User: Which surface does this nanobody cover on its target, a carboxypeptidase-like regulatory domain-containing protein from Bacteroidaceae?

Target: MVVAANESSSPHADAIESILQQKTINGKVLDATGEPIIGANVLVKGTTNGTITDIDGKFTLNVPTECVLQISYIGFNTQEIKVTS

Starting nanobody: QVQLQESGGGLVQAGGSLRLSCAASGRSLNSYVIGWFRQAPGKEREFVAAIVWSRGNTYDADSVKGRFAISRDNAKNTVYLQMNSLKPEDTAVYYCAAVRLGRQFNDAEPYAYWGQGTQVTVSS

The predicted pose of the binder on its target:
Amino acid sequence: MVVAANESSSPHADAIESILQQKTINGKVLDATGEPIIGANVLVKGTTNGTITDIDGKFTLNVPTECVLQISYIGFNTQEIKVTS
Amino acid sequence: QVQLQESGGGLVQAGGSLRLSCAASGRSLNSYVIGWFRQAPGKEREFVAAIVWSRGNTYDADSVKGRFAISRDNAKNTVYLQMNSLKPEDTAVYYCAAVRLGRQFNDAEPYAYWGQGTQVTVSS
């Protein structure tokens, strides 16, 4: 399971970052052959902050600037991705 | 377009149980997460629980974990919230809502479709 994530930029996010330490990320979850994994769980570890990947394997999630994402799907080992500033 | 209708709310004594229902119509729910939110007077809507319709995965807020259980019935196109060990703090209007896959499910903002709400009142 391969996970790719990008930070989406926002003028409002810069002001909030100094106060709330949050950012919006966009990501994509693929299997070993490069095919999107639909319905994969993407959670901020230890929380209910999360999403489920769409038909293209994509997700959008507001996360703390420093956190760990847990990506899981039946039949795959859960992956943890460290998100840093 | 998804239409959602809650039912099952009412008055119950602390320690009691209620089961809320959310009947859905309009289109297939296979691309949706169905969530329950609640709003007490003077407070923001709070995430309670969610279920991924197609897969049946569930997620519970810490405040209700172990007491509430979300489930679904595919044949009836209905989501349920079983509420046990109710406390006065659970008093609120409960809403069901739907959000597309790929969006954050524990936040009210991405949810596109909402029911009208059902009142739950827990007396001490």

Reply: It covers several strands and their adjoining loops. CDR3 runs along target residues T48 to D54 and reaches T60 to N62, while CDR2 meets the target around G39, N41, L43 and Y73. Numbering is sequential along each chain rather than by an antibody scheme. All the structures and binding effects discussed here are computed predictions, not measurements.

User: What does the swap G102D do in the binder's CDR3?

Reply: G102 uses its backbone to hydrogen-bond with target T51 and the backbones of I52 and T60. Aspartate is predicted to weaken binding relative to the starting design. The mutant has no reliable pose, but such close backbone pairing probably leaves little room for a side chain.

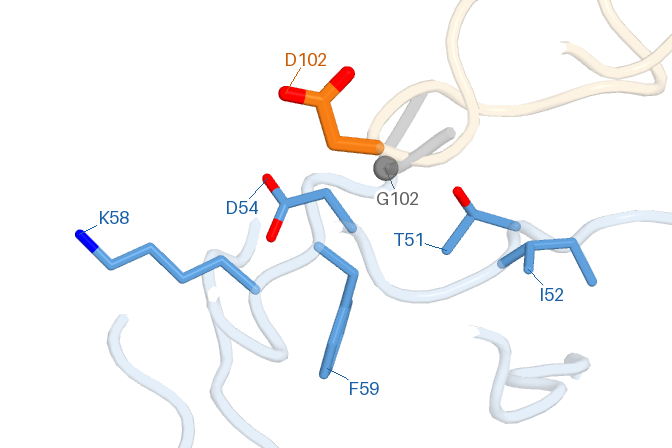
G102D overlaid on the earlier pose near target T51, I52 and K58, with the old residue gray, the new one orange and target residues blue. In every panel, a dashed line is a polar contact in that particular model; the discussion ignores those that don't recur across predictions.

User: And L101I, next door?

Reply: L101 rests against target I52 and D54. The mutant scores below the start, which remains the incumbent, the best design so far. Its placement is uncertain, so contacts offer no explanation, though branching nearer the backbone may fit poorly here.

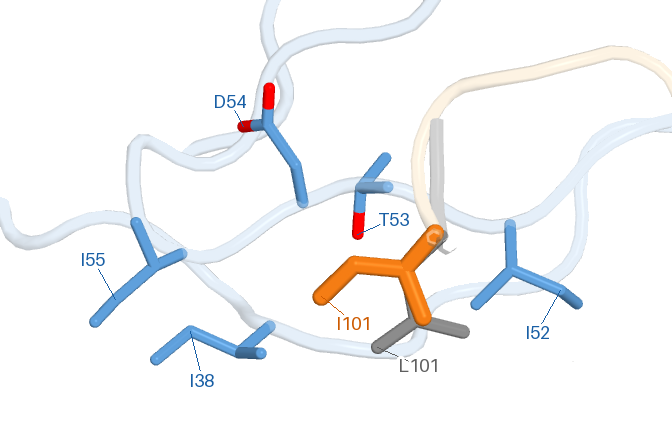
L101I beside target I38, I52, T53 and D54.

User: What about L101W together with F105N?

Reply: Besides the leucine, this replaces F105, which lies against target L43, G50, T51 and I52 and pairs backbones with G50. The predicted effect is negative. No dependable pose emerges. Losing the phenyl ring may cost nonpolar packing, but either swap could be responsible.

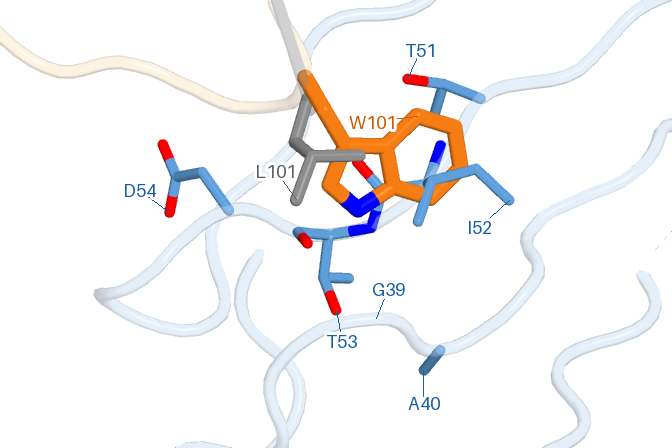
L101W laid onto the earlier pose near target G39, I52, T53 and D54.

User: How does N106D fare?

Reply: N106, in CDR3, sits against the target's T48 and N49 loop and hydrogen-bonds to the T48 backbone. The swap is predicted to stabilize the complex, and this mutant becomes the incumbent. D106 keeps the packing and now hydrogen-bonds to T48 and the N49 backbone, while binder Y59 loses contact with target I52. A carboxylate is a strong hydrogen-bond acceptor, which plausibly suits the donors on this loop.

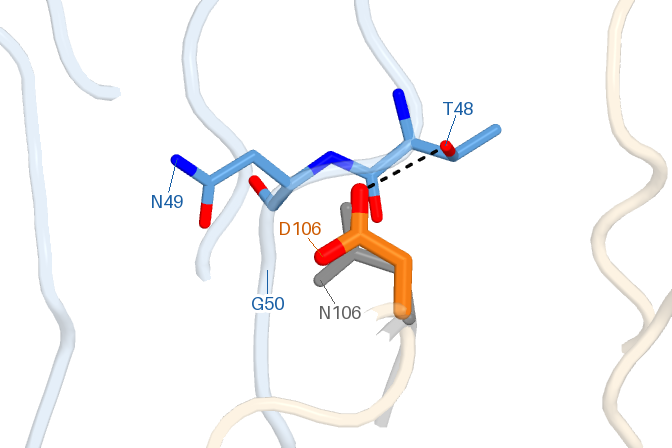
N106D beside target T48, N49 and G50.

User: Suppose R103Y is combined with D106N.

Reply: R103 hydrogen-bonds through its backbone to target T51, and D106 holds the loop just described. The pair is predicted to weaken binding greatly. Its new contacts cannot be assigned. Restoring asparagine presumably gives back the earlier gain, and the size of the drop suggests that tyrosine adds a cost of its own.

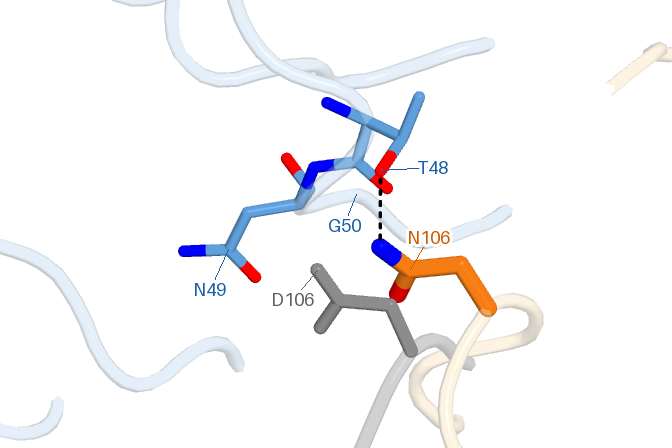
D106N beside target T48, N49 and G50.

User: What happens with S31Q in CDR1?

Reply: S31 has no consistent contact with the target. The mutant is expected to be a stronger binder, so Q31 joins D106 in the incumbent. Glutamine just grazes target I55. Its longer reach may help at the rim of the interface, though so faint a contact hardly explains the gain.

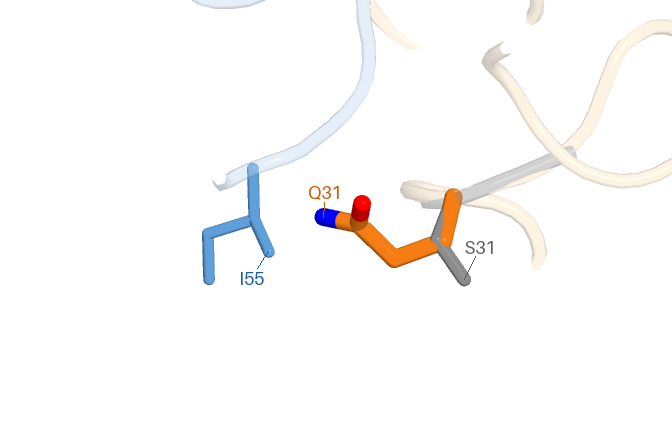
S31Q near target I55.

User: And R55H in CDR2?

Reply: In the incumbent, binder R55 hydrogen-bonds to the target's I38 backbone and to Y73, against which it also leans. The histidine mutant scores far below that design. There is no trustworthy pose, but a short, rigid ring may be unable to bring its polar atoms to suitable partners.

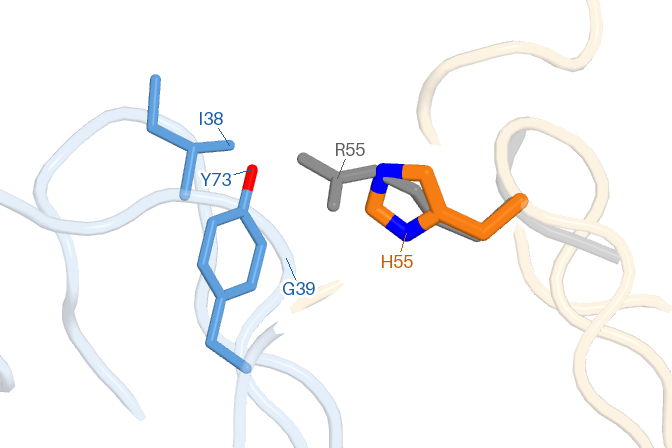
R55H near target I38, G39 and Y73.

User: What do G102S and F105H do together?

Reply: G102 pairs with the backbones of target I52 and T60, while the incumbent's F105 covers target L43, G50 and T51. Together the swaps are predicted to destabilize the complex severely. The binding geometry is unresolved. Serine could crowd the backbone pairing and histidine could be too polar for the phenylalanine's site, but their effects cannot be separated.

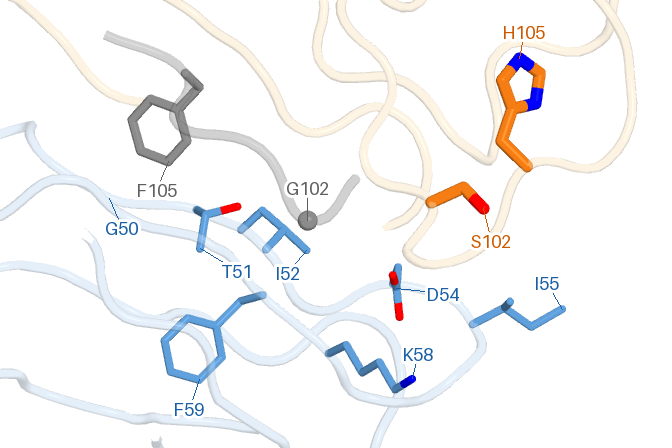
F105H and G102S overlaid on the earlier pose near target G50, T51, I52 and K58.

User: How about R55G?

Reply: This removes the side chain that reaches target I38 and Y73. The predicted effect is strongly negative. Although the mutant cannot be placed with confidence, glycine has nothing with which to replace those side-chain hydrogen bonds, and it may also loosen CDR2.

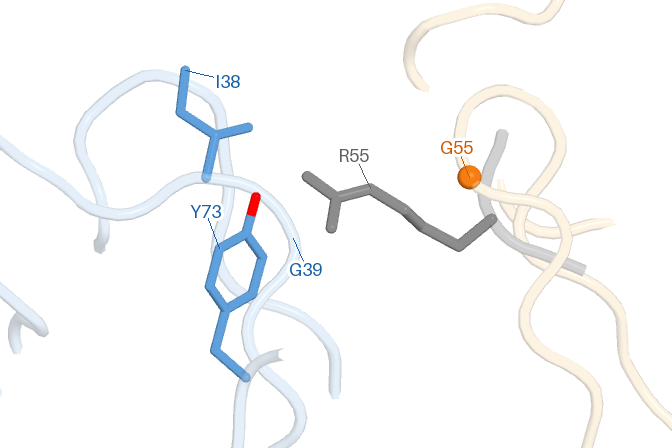
R55G near target I38, G39 and Y73.

User: What comes of pairing N57Q with G102L?

Reply: N57, in CDR2, hydrogen-bonds to target N41, and G102 lies against the target's strands at I52 and T60. This mutant is expected to be a much weaker binder. It has no settled pose. Crowding by leucine would fit the other swaps of G102, though lengthening the amide at 57 could also disturb its bond.

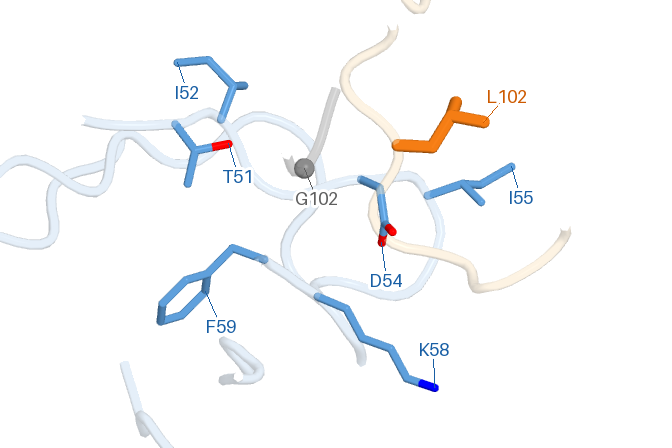
G102L laid onto the earlier pose near target T51, I52, K58 and F59.

User: And F105D by itself?

Reply: The F105 ring lies over target L43, G50 and T51. Aspartate is predicted to weaken binding sharply. No new contacts can be trusted, but the likely cost is putting a charge, which prefers water, where a nonpolar ring covered the surface.

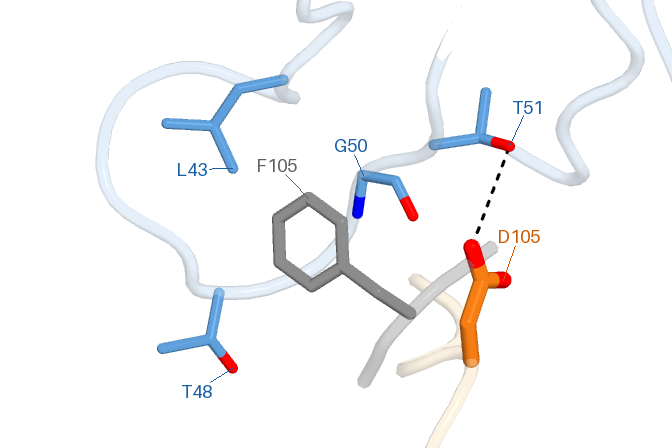
F105D beside target L43, G50 and T51.

User: What does Y59W change?

Reply: Y59, in CDR2, hydrogen-bonds to target N41 and touches L43. The tryptophan mutant scores far below the incumbent. Its pose is uncertain, but being aromatic is apparently not enough, since the indole is bulkier and lacks tyrosine's hydroxyl.

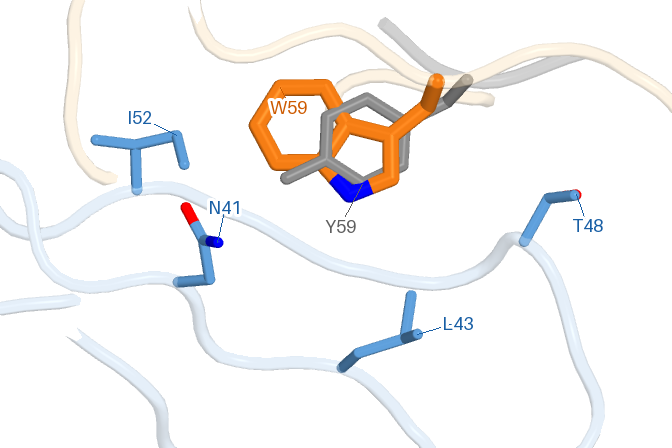
Y59W near target N41, L43 and I52.

User: How does R55L compare?

Reply: Arginine offers both packing against target Y73 and hydrogen bonds to Y73 and I38. Leucine is predicted to destabilize the complex greatly. With no clear pose, the tentative reading is that nonpolar bulk cannot stand in for polar contacts here.

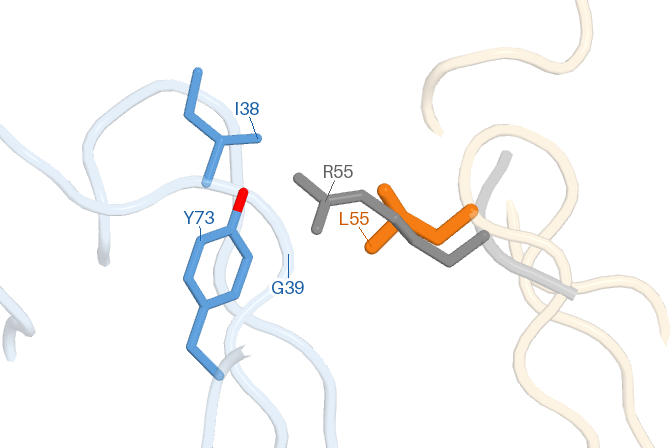
R55L near target I38, G39 and Y73.

User: What about Y59Q plus Q104S?

Reply: Y59 meets target N41 and L43. Q104, in CDR3, hydrogen-bonds to target N49 and the N62 backbone while resting on L61. The predicted effect is large and negative. The mutant's arrangement is undetermined. Serine is probably too short to span those partners, and glutamine lacks tyrosine's flat ring, so either loss could matter.

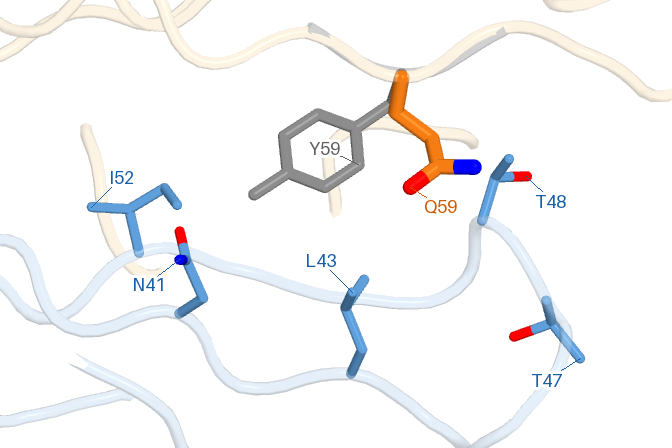
Y59Q overlaid on the earlier pose near target N41, L43 and I52.

User: And F105G?

Reply: F105 contributes a backbone hydrogen bond to target G50 as well as packing around L43 and T51. The glycine mutant is expected to be a far weaker binder. It yields no reliable pose. Since glycine could in principle keep the backbone bond, the missing ring or the added flexibility is the likelier cause.

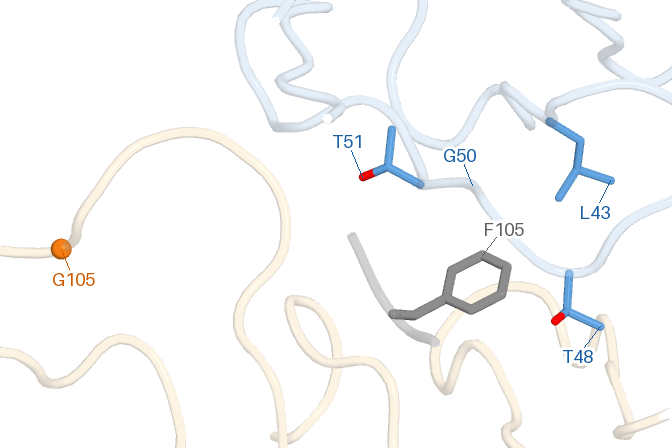
F105G laid onto the earlier pose near target L43, G50 and T51.

User: What if Q104L accompanies F105N?

Reply: Q104 bridges target N49 and N62, and F105 covers the neighboring patch at G50. This mutant scores far below the incumbent. Its contacts are unclear. The swaps put a nonpolar group at a hydrogen-bonding site and a polar one at a packing site, and both mismatches may contribute.

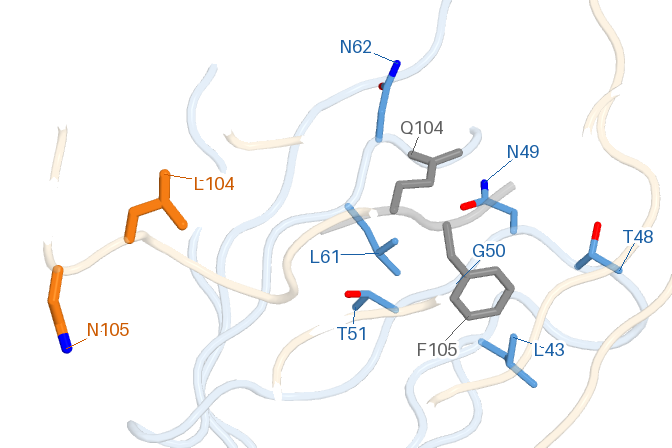
Q104L and F105N overlaid on the earlier pose near target L43, N49, G50, L61 and N62.

User: How does R55Q with L101Y fare?

Reply: R55 bonds to the target's I38 backbone and Y73, and L101 touches target I52 and D54. The pair is predicted to strengthen binding greatly, and both swaps enter the incumbent. Q55 hydrogen-bonds to the target's G39 backbone and N41, while Y101 spreads across target I38, G39, I52, T53 and D54. Binder Q31 now rests on target I38, and binder F105 loses its contact with L43.

The tyrosine ring plausibly covers surface that leucine left open, while glutamine's flexible amide finds different partners from arginine's. Neither swap appears alone, so the credit cannot be divided.

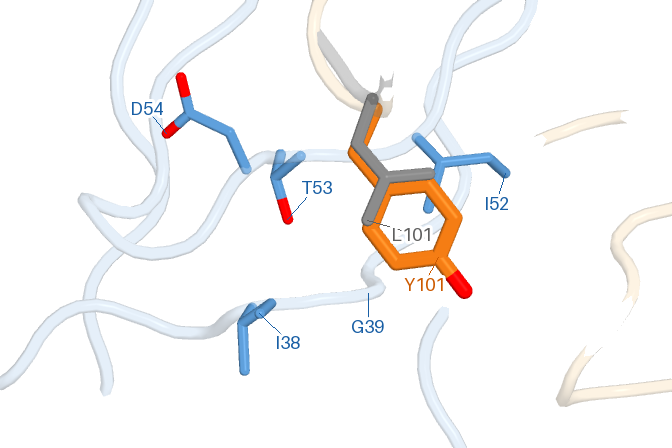
L101Y against target I38, G39, I52, T53 and D54.

User: Which design is best overall?

Reply: The one carrying S31Q, R55Q, L101Y and N106D: QVQLQESGGGLVQAGGSLRLSCAASGRSLNQYVIGWFRQAPGKEREFVAAIVWSQGNTYDADSVKGRFAISRDNAKNTVYLQMNSLKPEDTAVYYCAAVRYGRQFDDAEPYAYWGQGTQVTVSS

It is expected to be a much stronger binder than the start. Its interface is confidently modelled, and also includes binder V52 against target I52 and the binder's framework residue F47 against target T48.

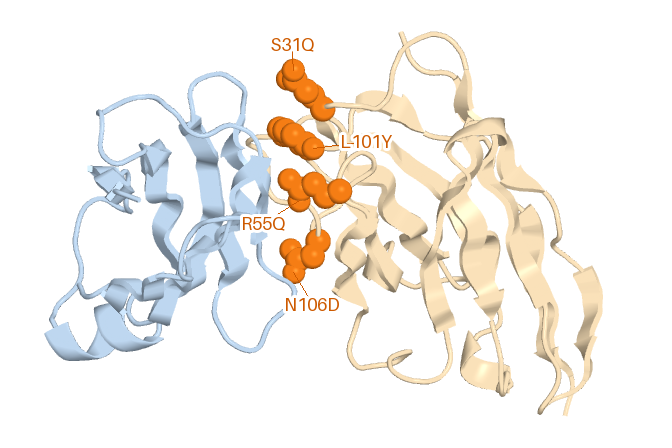
The whole final complex, with the target pale blue, the binder pale orange and the side chains that differ from the start as orange spheres.

User: What does this target want from a binder?

Reply: The predictions favor a CDR3 whose backbone hydrogen-bonds to target G50, T51, I52 and T60, with glycine at binder position 102 allowing a close approach. Around it, they favor phenylalanine at 105 for packing and aspartate at 106 to accept hydrogen bonds from the target's T48 and N49 loop. Glutamine at 104 bridges target N49 and N62, although it, like R103 and N57, is changed only alongside other swaps.

In CDR2, they favor polar side chains gathered around target N41, namely Q55, N57 and Y59. The support for Q55 is shared with Y101, whose ring lies across the target from I38 to D54. Glutamine at binder position 31 adds a contact at the rim.

The predictions argue against adding a side chain at 102, replacing the ring at 105 with something small or polar, and using isoleucine at 101, tryptophan at 59, or histidine, glycine or leucine at 55.